# Supplementary Note: Sequential Mutations in a Minibinder against a DUF86 Domain-Containing Protein

The target is a DUF86 domain-containing protein from Actinomycetota bacterium.

Target sequence: MIRSDEQRVADILEFADKLERYVLKGYDEFCSEFGTGLAVERLLELIGEATSHLSDEYKQSIPEIPWKEIAGMRTLLAHAYHRIDFAIVWTTATTSVPELARYIRAK

Starting binder sequence: MRLTRRERVLRLLKRKITAVTFAWIAIQLRILEVEEAIEEAEEGSEEARRLRRELRRLERLSRMASRRHSRAVRRYARLQ

Folding the sequences together gives this model.
Amino acid sequence: MIRSDEQRVADILEFADKLERYVLKGYDEFCSEFGTGLAVERLLELIGEATSHLSDEYKQSIPEIPWKEIAGMRTLLAHAYHRIDFAIVWTTATTSVPELARYIRAK
Amino acid sequence: MRLTRRERVLRLLKRKITAVTFAWIAIQLRILEVEEAIEEAEEGSEEARRLRRELRRLERLSRMASRRHSRAVRRYARLQ
Repeated sequence: MIRSDEQRVADILEFADKLERYVLKGYDEFCSEFGTGLAVERLLELIGEATSHLSDEYKQSIPEIPWKEIAGMRTLLAHAYHRIDFAIVWTTATTSVPELARYIRAK
Repeated sequence: MRLTRRERVLRLLKRKITAVTFAWIAIQLRILEVEEAIEEAEEGSEEARRLRRELRRLERLSRMASRRHSRAVRRYARLQ
């Protein structure tokens, strides 16, 4: 693993841990509480950004992770917010990101 | 260590939810590409018509993915 990959992975895991704390407030608060929704969306953007900077070698070492789609969440939040499905954002935050973190930690 | 049938089903549902979520994202990224191509195509051209047909197909796939996601999430919630 390249040294810059180590830092990006550490960032992804840190953002995933922070995201977990915000989602503990529940789906209703995510949908209605302005600050919580923004924090969840911002953390997903940061995870996508960090993912986009990982080396091809690192990404190939865990081919089970759909790296393009994770990076693509940032693009959708920036450019297609009117089509964002809150339920899908919520399960990205509460299921898919923790699953991603588990694959990375098992490496 | 032996997993119960319930635990095995829950693990399969989590993997399905993750897979459908990522499929949905891929469909949206493709929709963005097709929308950009439509904006660049000549109005009324055969290329513009082909792209609009592809967009409608992608929108149908998007709705299907959303429904599959909702069903899997509800099943997961019921079994927890």

Every structure and every binding outcome described here is computed from models of the two proteins together; none has been measured in the laboratory.

## 1. I17V/F22Y/L32A

The starting design is the first template. All three mutations lie on the binder's helix 1. Ile17 packs on the target's Thr91, Phe22 packs on the target's Pro66, Glu69, Ile70 and Ser96, and Leu32 makes only marginal contact with Leu76, Ala80 and Arg83 of the target.

The variant is a better predicted binder than the starting design, by a plain margin, and becomes the template. Val17 and Tyr22 keep the contacts of the residues they replace, while Ala32 has no steady target contact. Nearby, binder Thr18 gains a hydrogen bond to target Thr95, and binder Glu33 forms a salt bridge with target Lys68. These new polar contacts may account for the gain, but the three mutations cannot be credited separately.

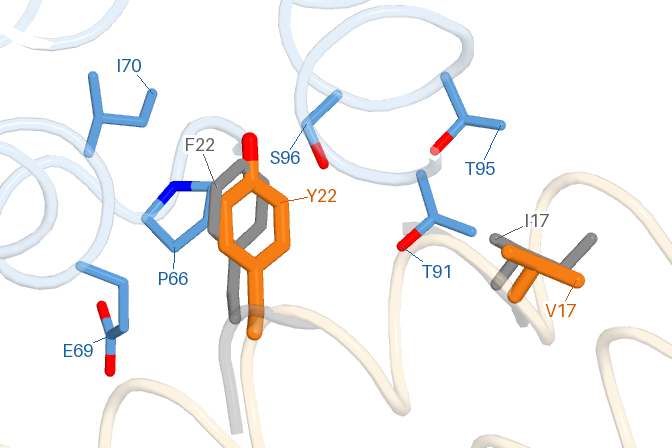
Close-up of F22Y and I17V, with the old side chains in gray, the new ones in orange and target residues Pro66, Glu69, Ile70, Thr91, Thr95 and Ser96 in blue. These views use one predicted model apiece and draw its polar contacts as dashes; the text follows the consensus of the predictions, so the two can differ.

## 2. T18K/Y22R/I31M/H69N

Three of these mutations are on helix 1 and the fourth, H69N, is on helix 2. In the template, Thr18 hydrogen-bonds to target Thr95, and Tyr22 packs on target Pro66, Glu69, Ile70 and Ser96. Ile31 makes slight contact with target Arg83. His69 packs on target Ala87, Ile88 and Thr91 and also hydrogen-bonds to Thr91.

The mutations together are predicted to weaken binding by a large margin, so the template stays unchanged. The model does not settle on a reliable placement for the variant, leaving no new contacts to compare. One likely contributor is the loss of the aromatic ring at position 22, although the other three mutations may matter as much.

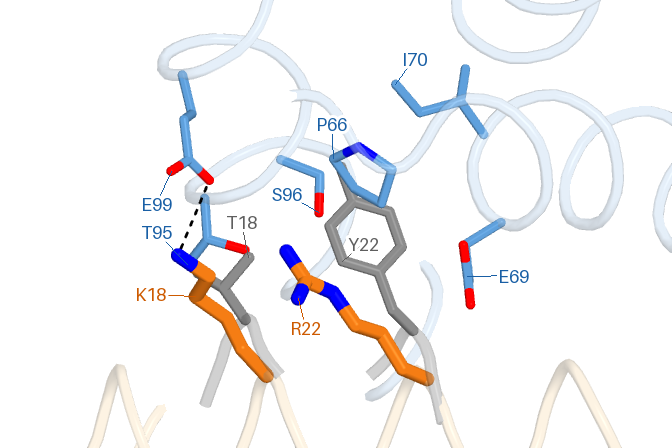
Close-up of Y22R and T18K, with target residues Pro66, Glu69, Ile70, Thr95, Ser96 and Glu99.

## 3. K14N

Lys14, near the start of the binder's helix 1, packs on target Thr95. It also lies close to target Arg102, which carries the same positive charge.

Predicted affinity decreases sharply with this single mutation, and the template is kept. No dependable pose emerges for Asn14. The shorter side chain probably reaches the target less well, and this seems to outweigh any relief from removing a like charge near Arg102.

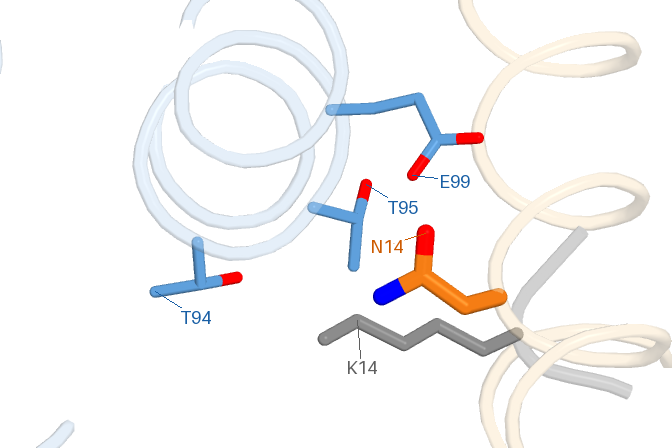
Close-up of K14N, with target residues Thr94, Thr95 and Glu99.

## 4. T18Y/Y22E/E35W

All three mutations are on helix 1. Thr18 hydrogen-bonds to target Thr95, Tyr22 packs on target Pro66, Glu69, Ile70 and Ser96, and Glu35 forms a salt bridge with target Arg83.

The variant falls far behind the template in the prediction and is not carried forward. Its position on the target is too uncertain to read contacts from. Trp35 has no charge with which to pair with Arg83, which may be part of the problem, but the result does not separate this change from the other two.

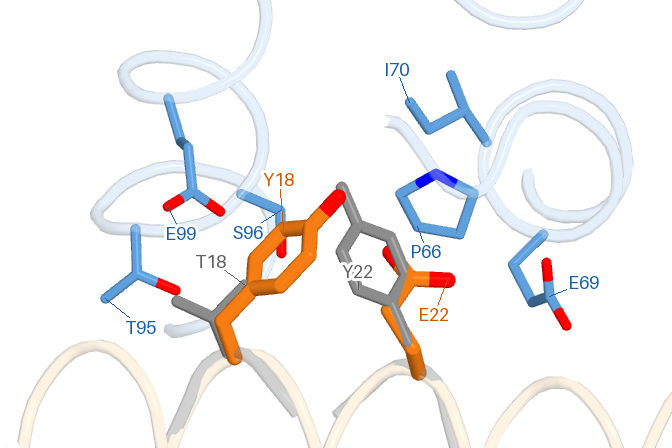
Close-up of Y22E and T18Y, with the variant laid onto the earlier design's pose and target residues Pro66, Glu69, Ile70, Thr95, Ser96 and Glu99.

## 5. Y22I/I25A/I31L/E33D

This variant changes four residues along helix 1. Tyr22 packs on target Pro66, Glu69, Ile70 and Ser96, and Ile25 packs on target Glu69 and Met73. Ile31 makes slight contact with target Arg83, while Glu33 forms a salt bridge with target Lys68.

The predicted effect is strongly negative, and the template remains in place. Again the model offers no trustworthy arrangement of the new side chains. Ala25 is much smaller than Ile25 and would be expected to bury less nonpolar surface, but the combination hides how much each mutation costs.

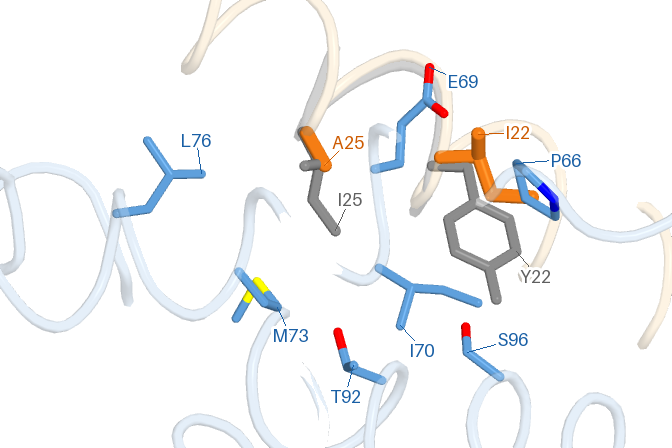
Close-up of Y22I and I25A, with the variant laid onto the earlier design's pose and target residues Pro66, Glu69, Ile70, Met73, Leu76, Thr92 and Ser96.

## 6. V17S/L29S/H69T

Val17 and Leu29 are on helix 1, and His69 is on helix 2. Val17 packs on target Thr91, and Leu29 packs on target Lys68, Gly72 and Leu76. His69 packs on target Ala87, Ile88 and Thr91, with a hydrogen bond to Thr91.

This variant is a much poorer predicted binder than the template, which therefore stands. Its interface is not resolved with confidence. Two nonpolar side chains give way to small polar serines, so lost hydrophobic packing is a reasonable inference; the share due to H69T is unknown.

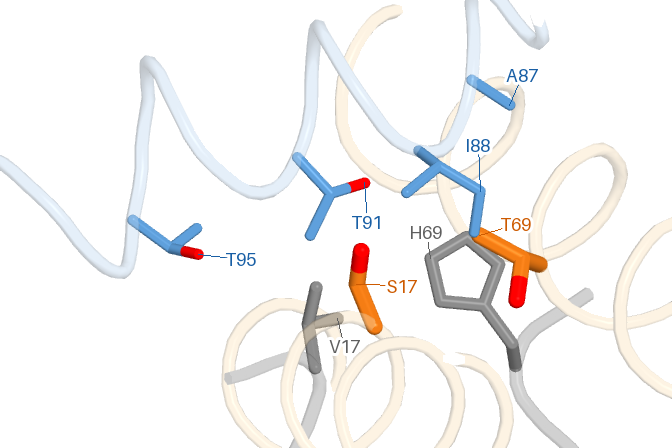
Close-up of H69T and V17S, with target residues Ala87, Ile88, Thr91 and Thr95.

## 7. E35F

Glu35, on helix 1, forms a salt bridge with Arg83 of the target. This variant changes nothing else.

E35F is predicted to weaken binding greatly, and Glu35 is retained. The modeled placement is not reliable enough to assign contacts to Phe35. Because phenylalanine is uncharged, it cannot replace the salt bridge, which is the simplest explanation for the loss.

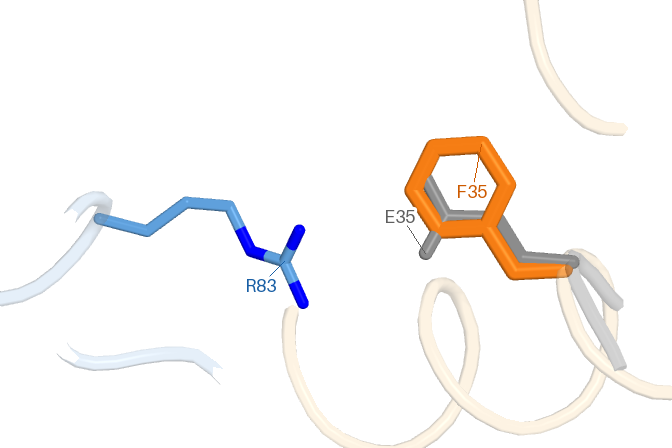
Close-up of E35F, with target residue Arg83.

## 8. V17N

Val17, on helix 1, packs on target Thr91. Here it is replaced alone, by a polar residue of similar size.

The variant comes out far behind in the prediction, leaving the template as it was. Asn17 has no well-defined placement. Since the two side chains are close in size, the change in polarity is the likelier cause: valine can bury its nonpolar surface without the cost of burying an amide.

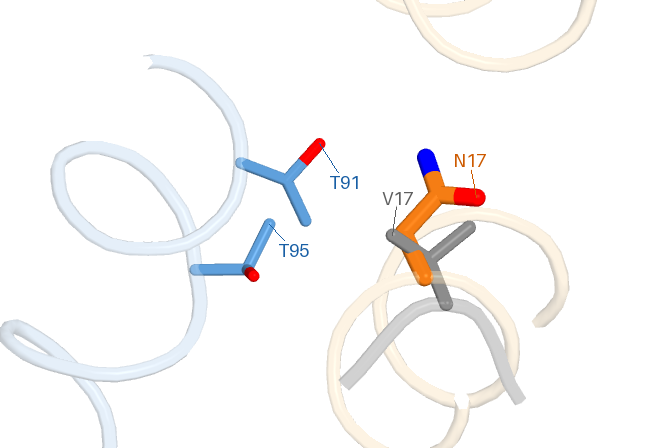
Close-up of V17N, with target residues Thr91 and Thr95.

## 9. E35R

This single mutation reverses the charge at position 35 on helix 1, where Glu35 forms a salt bridge with target Arg83.

Predicted affinity decreases by a large margin, and the template is unchanged. No firm contacts can be described for Arg35. It would probably repel Arg83, since both side chains are positively charged.

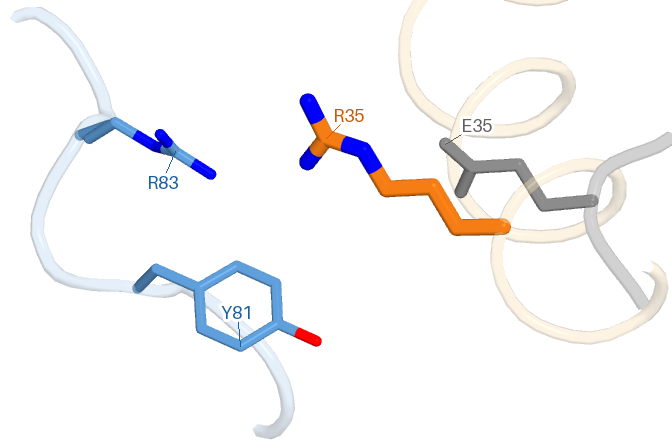
Close-up of E35R, with target residues Tyr81 and Arg83.

## 10. Q28N

Gln28, on helix 1, packs on target Leu76. The mutation keeps the amide group but shortens the side chain.

Q28N is predicted to strengthen binding by a large margin and becomes the template. Asn28 still packs on Leu76. Elsewhere, binder Glu59 gains a salt bridge with target Arg83, while Leu29 no longer packs on target Lys68 and Glu33 loses its salt bridge with that lysine. The shorter side chain may allow a slightly different fit, but these mixed contact changes do not explain so large a gain.

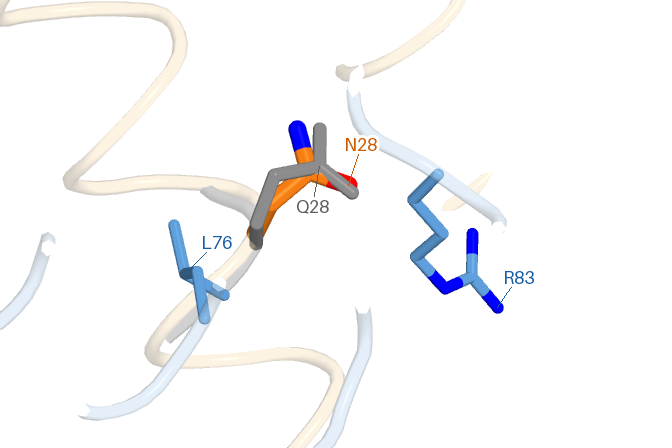
Close-up of Q28N, with target residues Leu76 and Arg83.

## 11. K14R/T21Q/I25R/L29D

All four mutations are on helix 1. In the current template, Lys14 packs on target Thr95, and Thr21 hydrogen-bonds to target Thr91 and packs on Thr92. Ile25 packs on target Glu69 and Met73, and Leu29 packs on target Gly72, Thr75 and Leu76.

The combination is a far poorer predicted binder, and none of it is carried forward. The model gives no clear view of the altered interface. I25R and L29D put charged groups where nonpolar side chains had packed, a change likely to be costly, though the effects of the four mutations remain entangled.

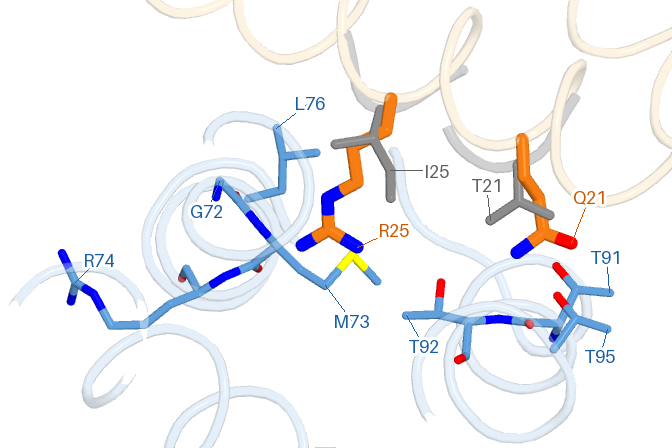
Close-up of T21Q and I25R, with the variant laid onto the earlier design's pose and target residues Gly72, Met73, Arg74, Leu76, Thr91, Thr92 and Thr95.

## 12. T18Q/Y22K/I31M/H69N

Thr18, Tyr22 and Ile31 are on helix 1, and His69 is on helix 2. Thr18 hydrogen-bonds to target Thr95, Tyr22 packs on target Pro66, Glu69, Ile70 and Ser96, and Ile31 packs on target Arg83. His69 packs on target Ala87, Ile88 and Thr91 and hydrogen-bonds to Thr91.

The variant is predicted to weaken binding, by a plain margin, so the template stays. This time the contacts are visible. Gln18 packs on Thr95 and hydrogen-bonds to target Glu99, Met31 still packs on Arg83, and Asn69 keeps its hydrogen bond to Thr91 while adding one to the backbone of Ala87. Lys22, however, retains only a slight contact with Glu69. The loss of tyrosine's aromatic packing surface may outweigh the polar gains, but this is not isolated.

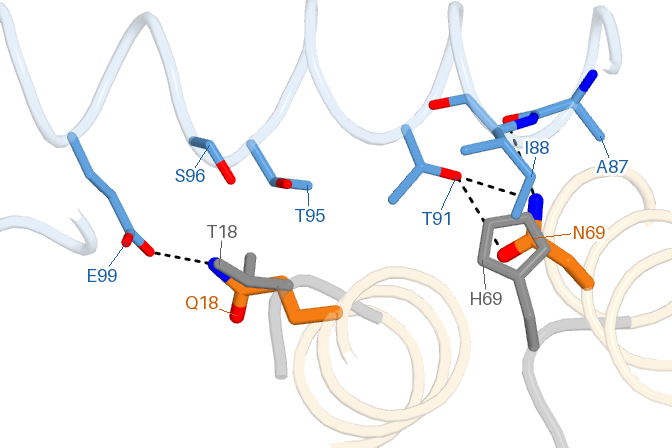
Close-up of H69N and T18Q, with target residues Ala87, Ile88, Thr91, Thr95, Ser96 and Glu99.

## 13. S70R

Ser70 is on helix 2, beside His69, and makes no steady contact with the target. The mutation replaces a small polar side chain with a long, positively charged one.

The prediction places the variant level with the template, which is kept. Arg70 also has no steady target contact, consistent with the lack of effect.

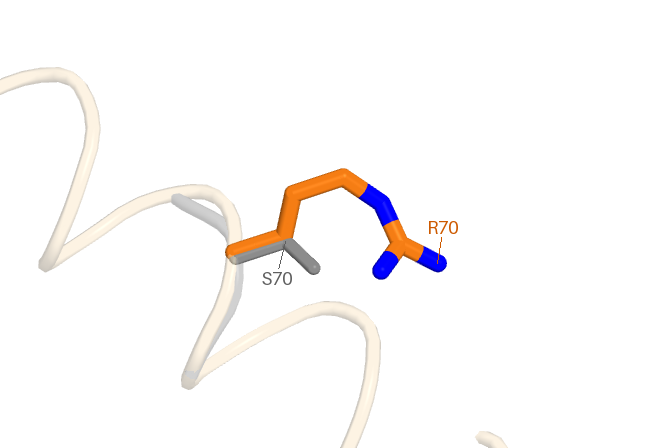
Close-up of S70R, with no target residue close enough to be drawn.

## 14. A26L/L29N/I31E/E35K

These four mutations are all on helix 1. Ala26 packs on target Glu69, Leu29 on target Gly72, Thr75 and Leu76, and Ile31 on target Arg83. Glu35 forms a salt bridge with that same arginine.

The predicted effect is negative and large, and the template remains. The new side chains cannot be placed with confidence. Lys35 would bring a positive charge toward Arg83, so repulsion is a plausible contributor, with the other mutations leaving its weight uncertain.

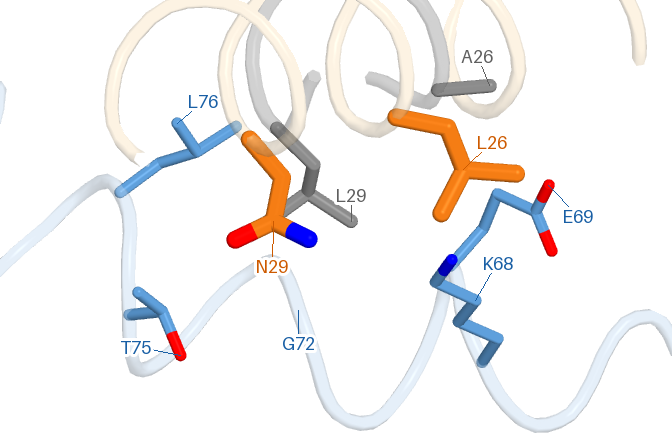
Close-up of L29N and A26L, with the variant laid onto the earlier design's pose and target residues Lys68, Glu69, Gly72, Thr75 and Leu76.

## 15. A77Q

Ala77, on helix 2, has no steady contact with the target in the template. Glutamine is larger and polar.

Predicted affinity is essentially unchanged, and the template is retained. Gln77 makes no steady target contact either, so the model shows no interaction that would shift the balance.

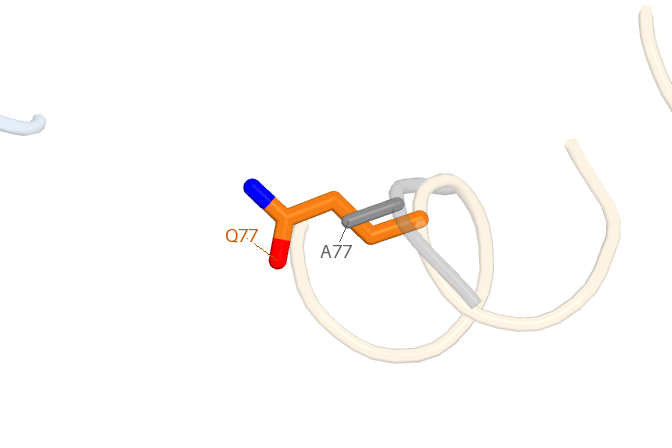
Close-up of A77Q, with no target residue close enough to be drawn.

## 16. T18K/T21Y/A32L/S70R

The first three mutations are on helix 1 and S70R is on helix 2. Thr18 hydrogen-bonds to target Thr95, and Thr21 hydrogen-bonds to target Thr91 and packs on Thr92. Neither Ala32 nor Ser70 has a steady target contact.

The variant comes out plainly ahead in the prediction and replaces the template. Lys18 packs on Thr95 and forms a salt bridge with target Glu99. Tyr21 packs on target Ile88, Thr91 and Thr92, with a hydrogen bond to Thr92. Leu32 packs on target Leu76, and Arg70 packs on target Ala87 and pairs with Asp85. Some contacts made by binder Lys14 and Tyr22 are lost. Added packing and two charge-matched pairs probably outweigh those losses, but the benefit belongs to the combination.

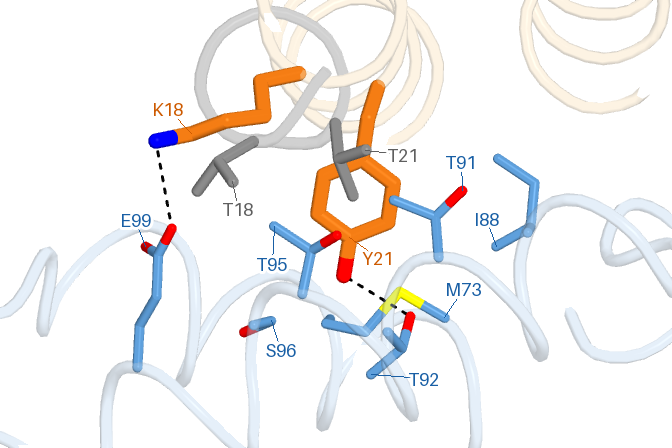
Close-up of T21Y and T18K, with target residues Met73, Ile88, Thr91, Thr92, Thr95, Ser96 and Glu99.

## Final design

The last variant is the best overall and is predicted to bind far better than the starting design. It carries I17V, T18K, T21Y, F22Y, Q28N and S70R; position 32 is leucine again, as at the start.

Final binder sequence: MRLTRRERVLRLLKRKVKAVYYAWIAINLRILEVEEAIEEAEEGSEEARRLRRELRRLERLSRMASRRHRRAVRRYARLQ

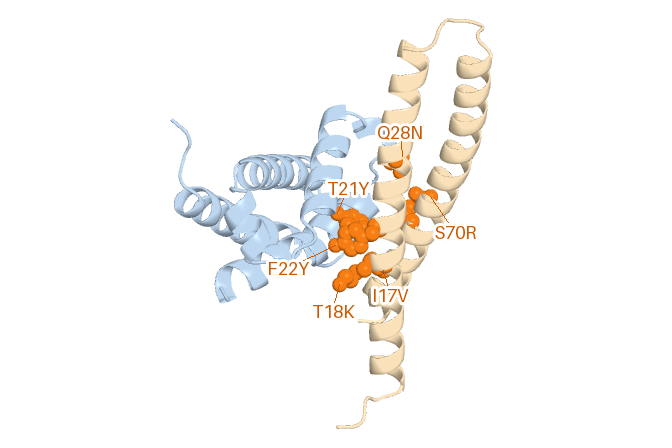
The whole final complex, with the target in pale blue, the binder in pale orange and the side chains that differ from the start shown as orange spheres.

## What this target wants from a binder

The predictions favor a helix 1 that carries most of the interface, supported by a smaller patch on helix 2. Position 17 favors a compact nonpolar side chain against target Thr91: valine works, and asparagine alone is costly. Positions 25 and 29 appear to need nonpolar bulk near target Gly72, Met73 and Leu76, although every replacement there is tested alongside others. Position 22 seems to favor an aromatic residue near target Glu69, with the same caution.

Charge matters most clearly at position 35. Glutamate pairs with target Arg83, and replacing it alone with either phenylalanine or arginine sharply lowers predicted affinity. Lysine at position 14 is also worth keeping, since asparagine alone does poorly. At position 28, asparagine is strongly favored over glutamine, for reasons the contacts leave open.

Other preferences depend on context. Lys18 appears in both a losing and a winning combination, so its pairing with target Glu99 is promising but not sufficient. Tyr21 and Leu32 add packing in the final design, but neither is tested alone. On helix 2, His69 contacts target Ala87, Ile88 and Thr91, and its replacements appear only in losing combinations. Arg70 has no effect by itself, yet it pairs with target Asp85 in the final design.

The predictions therefore advise against polar or charged replacements at the nonpolar contacts of helix 1, and against losing the negative charge facing Arg83. Added charge looks most useful where it meets an opposite charge on the target and the surrounding packing is preserved.